Interviewer: The target is an SCP2 domain-containing protein from an Actinomycetes bacterium: MAIPFSIPAPMVRVRRQVARVLSSPRTKSLLGRMRWLPPGPVIRILPWVFDPTAGGTSTGSLVIHVEGTGGGYWVLDVTATGAAVRRGDAAAFDAADCTLECDRDAWHRLVTGEITGMKGFMDGDVRLAGNFGLALRLDACFA

The starting minibinder has 65 residues: KKKEEKKKKLEELLKEFEIMKILMKPIMKIAKELAKEDDEVNLEELKAFGEFIMKQYKAEIEALQ

Backbone model:
Amino acid sequence: MAIPFSIPAPMVRVRRQVARVLSSPRTKSLLGRMRWLPPGPVIRILPWVFDPTAGGTSTGSLVIHVEGTGGGYWVLDVTATGAAVRRGDAAAFDAADCTLECDRDAWHRLVTGEITGMKGFMDGDVRLAGNFGLALRLDACFA
Amino acid sequence: KKKEEKKKKLEELLKEFEIMKILMKPIMKIAKELAKEDDEVNLEELKAFGEFIMKQYKAEIEALQ
């Protein structure tokens, strides 16, 4: 059965509010103290903080694979106007336009701002492949 | 085989839901404080968003049971 619920417009205002709360120093500090935090809850929120005007205009599927306990695969379907998220698997990963891989520790450090996406990629902690333009749009969400 | 995959998905989703519940309270406390000083932060709209996320989890869990 399809899920019937959605929050009515304006979606831009909700996105800005969620982003303001999540980027605040108090939220970053809270999340930093939660090293046990798996990736799912944060990834579920990504469409709601996704800024369609930031990071370029690339579209397609970006699959996030987080290794370790509580990890797995998530598909971020990126369009010109936004993004949607769903659970994925290895097949979705193999078919993706862009893939991002890391372990839970690296994911947590990205979310809290302890490392940037660029530093993680350069140091080998975050592995990127495929359409790099999609990765740039995702990176803008952590700014 | 398919029953095992569905059970694994359900277990993962239940754990994620519990964690989201744990995060919701302190995040909403932060949102409440921000709303006092930032007109762009509307606590009632953020509460509705939180309820939406919780409903999505509940619906996905029910679909796997």

Where do they meet?

Designer: Two binder helices cover a mostly helical, hydrophobic target surface, including V18, V21, L30, P41 and W48. Target arginines 13, 20, 44 and 87 pair with acidic binder residues. Every structure here, and every gain, loss or tie, is computed rather than measured.

Interviewer: What about the binder replacement I22->R?

Designer: I22, in helix 1, only grazes target W36. The mutant is predicted to bind worse. Arginine rests against W36, so the contacts leave the decline unexplained.

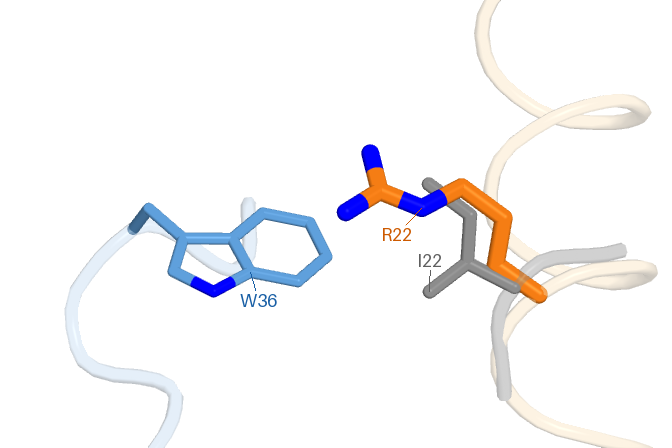
I22->R beside target W36, with the old side chain gray, the new one orange and target residues blue. Only one of the repeated predictions is pictured each time, with dashes for its possible hydrogen bonds; the discussion ignores those that don't recur across predictions.

Interviewer: And F52->Q, in helix 2?

Designer: F52 lies against target I7 and W48. The replacement is predicted to be harmless, but the starting design stays the incumbent, our best so far. Glutamine just brushes target I7 and P8, suggesting the ring is dispensable here.

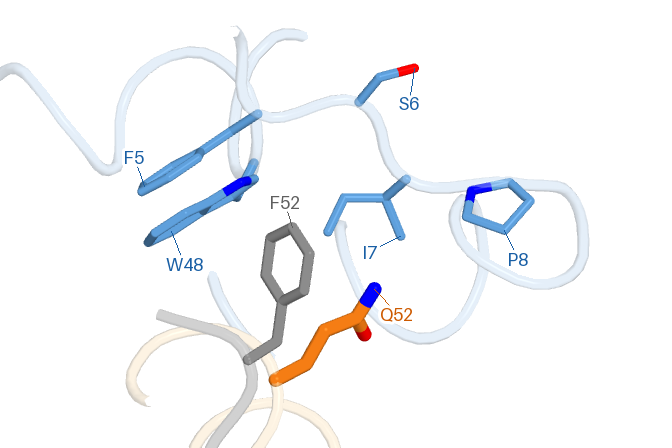
F52->Q near target I7, P8 and W48.

Interviewer: What does E12->W do?

Designer: E12, in helix 1, forms a salt bridge with target R87. Tryptophan is expected to hurt. It finds no steady partner, so the charge pair probably goes uncompensated.

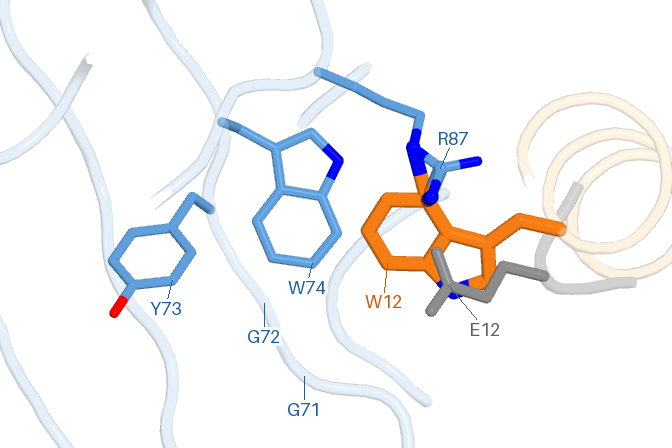
E12->W near target W74 and R87.

Interviewer: How about I27->F?

Designer: I27, in helix 1, touches target L30. The calculation favors this mutant, which becomes the incumbent. Phenylalanine meets target V21 and L22 instead, and likely fills that hydrophobic patch more fully.

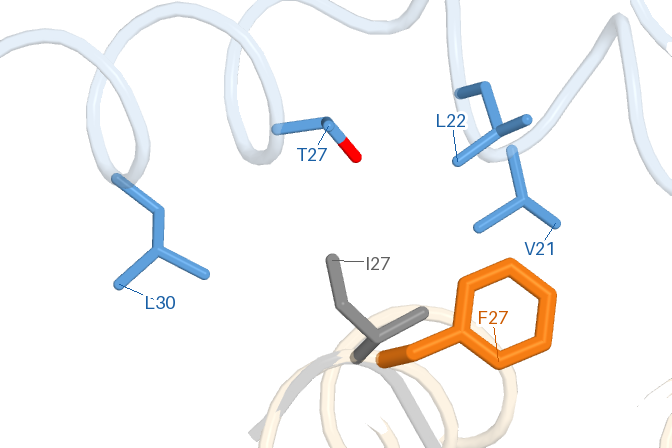
I27->F among target V21, L22 and L30.

Interviewer: Suppose we combine M20->Y, F49->I and F52->D.

Designer: M20 touches target P41. In helix 2, F49 touches target V18 and W48, and F52 touches P8, M11 and W48. This mutant is predicted to bind far worse. Tyrosine keeps P41, isoleucine trades V18 for V14, and aspartate retains only W48. Lost bulk and a charge on a nonpolar surface may both contribute.

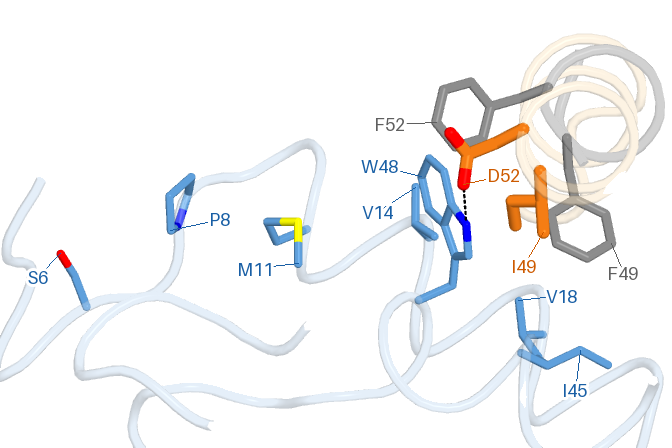
F49->I and F52->D near target M11, V18 and W48.

Interviewer: What about A31->E, Y57->D and E60->Y?

Designer: A31 touches target V21. Late in helix 2, Y57 touches target F5, while E60 touches I3 and pairs with R44. The combination is strongly disfavored by the calculation. No reliable binding arrangement emerges. Placing charge beside V21 and removing a salt bridge are plausible causes.

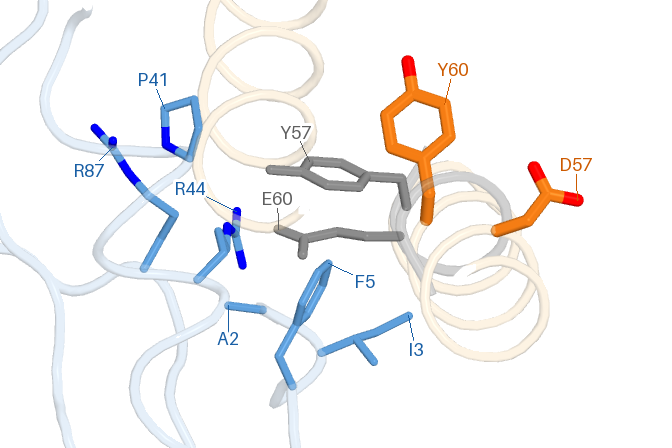
Y57->D and E60->Y, laid onto the earlier design's pose, near target I3, F5 and R44.

Interviewer: And P26->E, D39->E, F52->H and I53->M?

Designer: P26 touches target L30, and loop residue D39 has no steady partner. F52 meets target P8, M11 and W48, and I53 only W48. The set is expected to enhance affinity, and all four enter the incumbent. Methionine reaches target F5, R44, I45 and W48, while the other three positions' contacts are unchanged. Broader packing may help, as may removing a proline from helix 1, but neither is isolated.

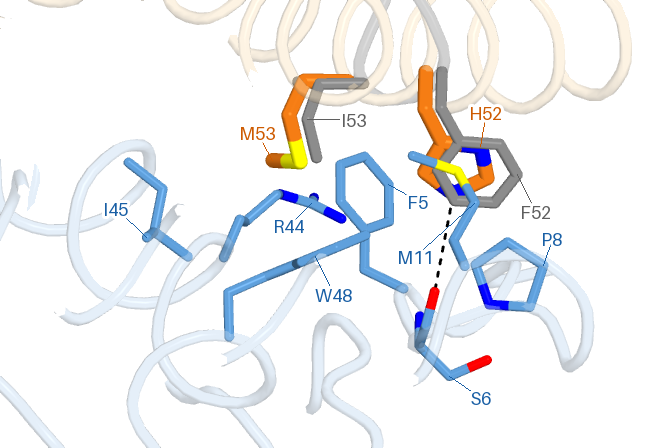
F52->H and I53->M near target F5, M11, I45 and W48.

Interviewer: What happens with K9->L, E40->G and L46->M?

Designer: K9, in helix 1, has no steady contact. Loop residue E40 pairs with target R20, and its backbone hydrogen-bonds to Q17. L46 touches target Q17, V18 and V21. This mutant is predicted to bind better and becomes the incumbent. Leucine lies against target R87, glycine's backbone bonds to R20, and methionine keeps Q17 and V18. Binder V41 now meets target V21, perhaps because glycine lets the loop settle, though the credit belongs to the set.

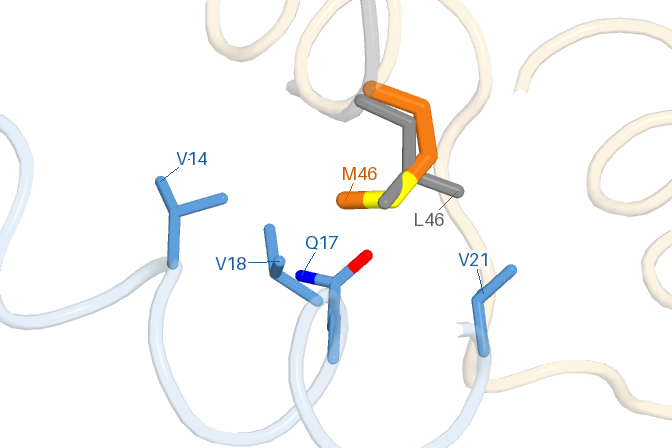
L46->M beside target Q17, V18 and V21.

Interviewer: How about E16->R, E37->K and G40->S?

Designer: In helix 1, E16 touches target G40 and P41 and pairs with R44, while E37 pairs with target R26. The binder's own G40 bonds to target R20. These replacements are expected to reduce affinity sharply. Arginine touches target P38 and P41, lysine sits near positive R26, and serine only skims Q17 and R20. Reversing two charges that face arginines is the likeliest explanation.

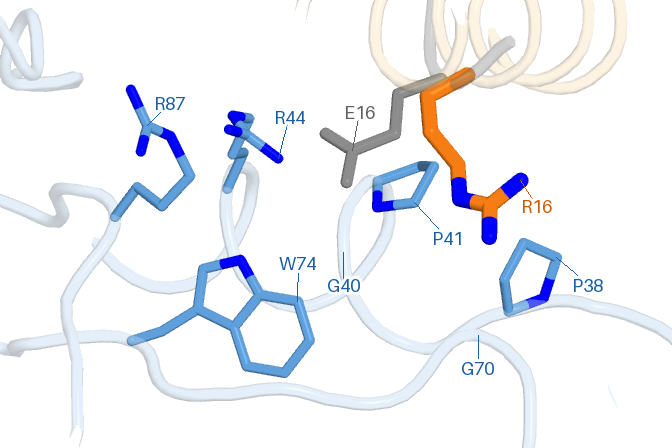
E16->R near target P38, P41 and R44.

Interviewer: What of E12->W with L13->Q and Q56->S?

Designer: E12 now lacks a steady partner, and L13 grazes target R44 and R87. Q56, in helix 2, touches target F5 and hydrogen-bonds to the backbone of P4 and S6. The calculation disfavors this mutant. Tryptophan meets target P38 and G70, and glutamine bonds to R44, but serine keeps only F5. It is probably too short for the backbone bonds, although tryptophan may also carry a cost, as it does alone.

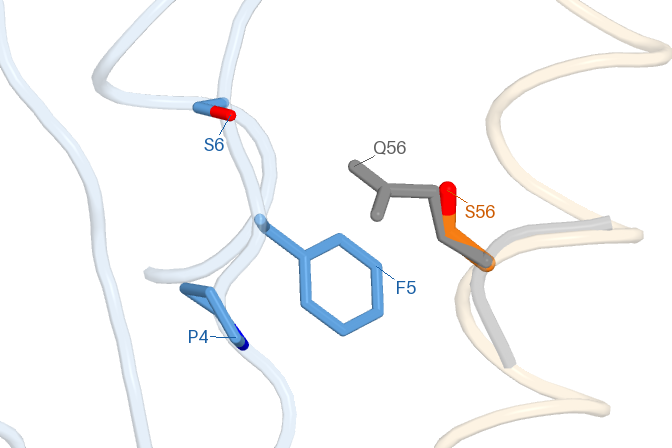
Q56->S beside target P4, F5 and S6.

Interviewer: And E45->A?

Designer: E45, early in helix 2, pairs with target R13, bonds to Q17 and touches V14. Predicted binding is about the same, so the incumbent stays. Alanine keeps only V14. Those polar contacts may be worth little because water competes for them, or shifted packing around binder F27 may compensate.

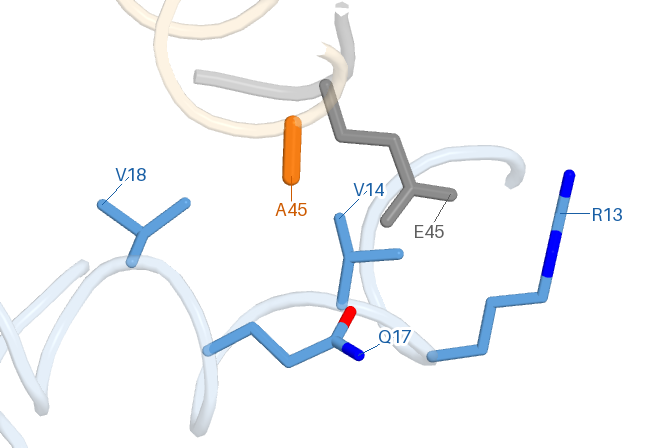
E45->A near target R13, V14 and Q17.

Interviewer: What about L9->E, G40->K, M46->E and Q56->E?

Designer: L9 touches target R87, binder G40 bonds to R20, M46 meets Q17 and V18, and Q56 holds the target loop from P4 to S6. The set is predicted to be very harmful. The binder cannot be placed with confidence. Burying glutamate against target V18 could be costly, but that is only one candidate.

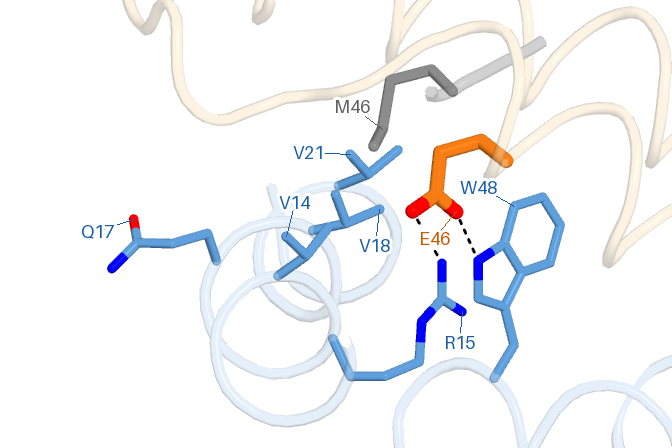
M46->E near target Q17, V18 and V21.

Interviewer: What does Y57->D do alone?

Designer: Y57 lies against target F5 and R44 and hydrogen-bonds to R44. The replacement is expected to reduce affinity. Aspartate still touches F5 and gains a salt bridge with R44, but binder H52 and Q56 lose their bonds to target S6. The ring's packing seems worth more than another charge pair.

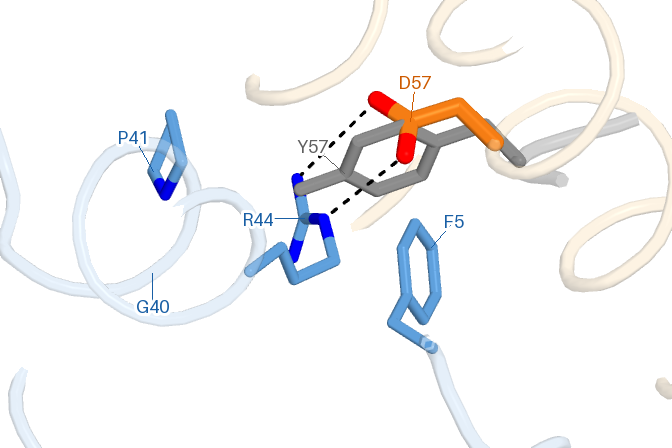
Y57->D beside target F5 and R44.

Interviewer: And M24->A, E37->Y and E45->H?

Designer: M24 grazes target I45, E37 pairs with R26, and E45 contacts R13, V14 and Q17. The calculation is indifferent, leaving the incumbent in place. Alanine has no steady partner, tyrosine brushes R26, and histidine keeps V14 and Q17. Both salt bridges appear expendable in this combination.

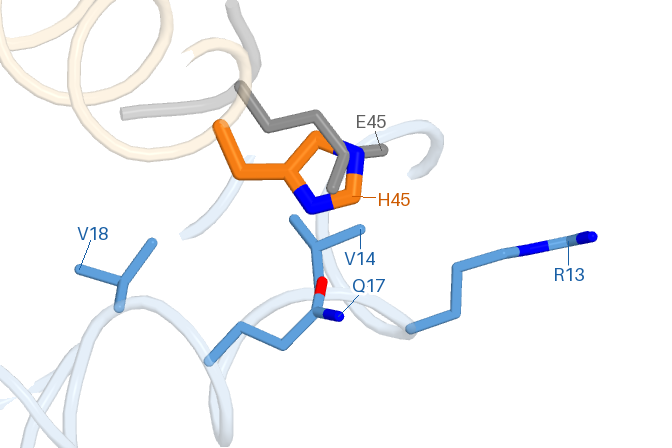
E45->H near target R13, V14 and Q17.

Interviewer: How about E33->W, G40->Y, E45->V and F49->E?

Designer: E33 pairs with target R26, and binder G40 bonds to R20. E45 contacts target R13, V14 and Q17, and F49 covers V18 and W48. These are expected to hurt greatly. Tryptophan rests on R26, tyrosine on R20, valine on V14 and Q17, and glutamate on V14, V18 and W48. Since position 45 tolerates other replacements, I suspect the charge at 49, though the lost loop glycine could matter too.

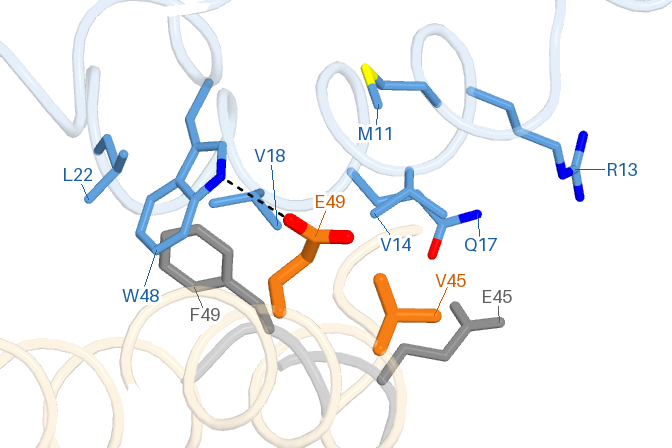
F49->E and E45->V near target V14, V18 and W48.

Interviewer: And M24->I, D38->Y and Y57->E?

Designer: M24 skims target I45, loop residue D38 pairs with R20, and Y57 meets F5 and R44. The mutant is predicted to bind worse. Isoleucine and tyrosine find no steady partners, while glutamate touches F5 and pairs with R44. This echoes aspartate at 57, although losing the R20 salt bridge may contribute.

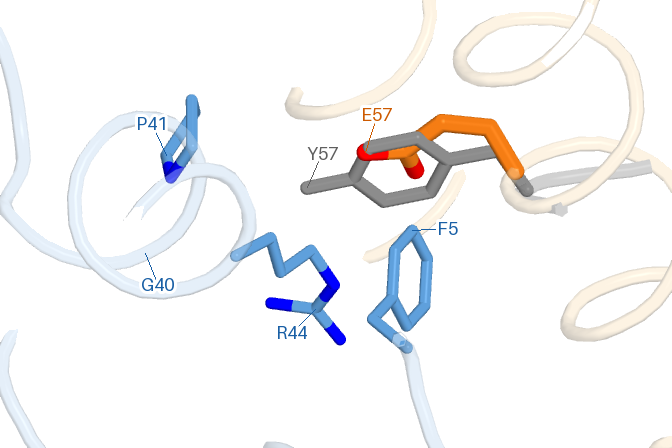
Y57->E beside target F5 and R44.

Interviewer: Which design comes out best?

Designer: The incumbent carrying K9->L, P26->E, I27->F, D39->E, E40->G, L46->M, F52->H and I53->M. Its interface is confidently modelled, and it is predicted to bind far better than the start: KKKEEKKKLLEELLKEFEIMKILMKEFMKIAKELAKEDEGVNLEEMKAFGEHMMKQYKAEIEALQ

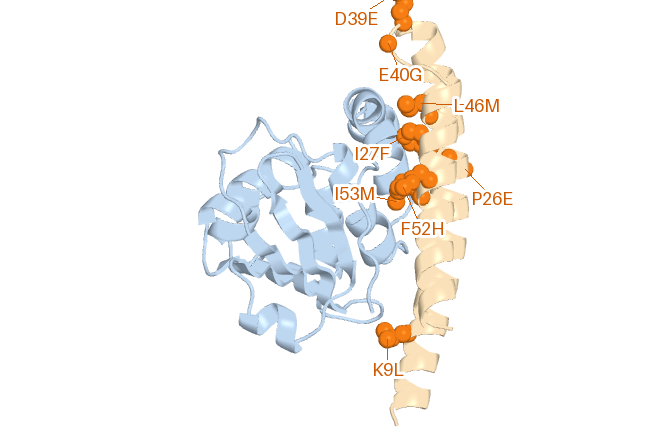
The final complex, with the target pale blue, the binder pale orange and side chains differing from the start as orange spheres.

Interviewer: What does this target want from a binder?

Designer: The predictions favor substantial nonpolar side chains over its hydrophobic surface. Binder F27, against target V18, V21 and L22, has the clearest support. Binder M46, F49 and M53 extend that packing, with evidence only from combined replacements. Tyrosine is favored over an acid at 57, and the best design has glutamine at 56 to bond to the target backbone, plus glycine at loop position 40.

Around that core, the predictions lean toward keeping binder acids such as E16, D38 and E60 opposite target arginines, while positions 45 and 52 allow some variety. They disfavor arginine at 22, tryptophan at 12, and combinations that put positive charges at 16 and 37 or an acid at 31, 46, 49 or 52, against the target's nonpolar side chains.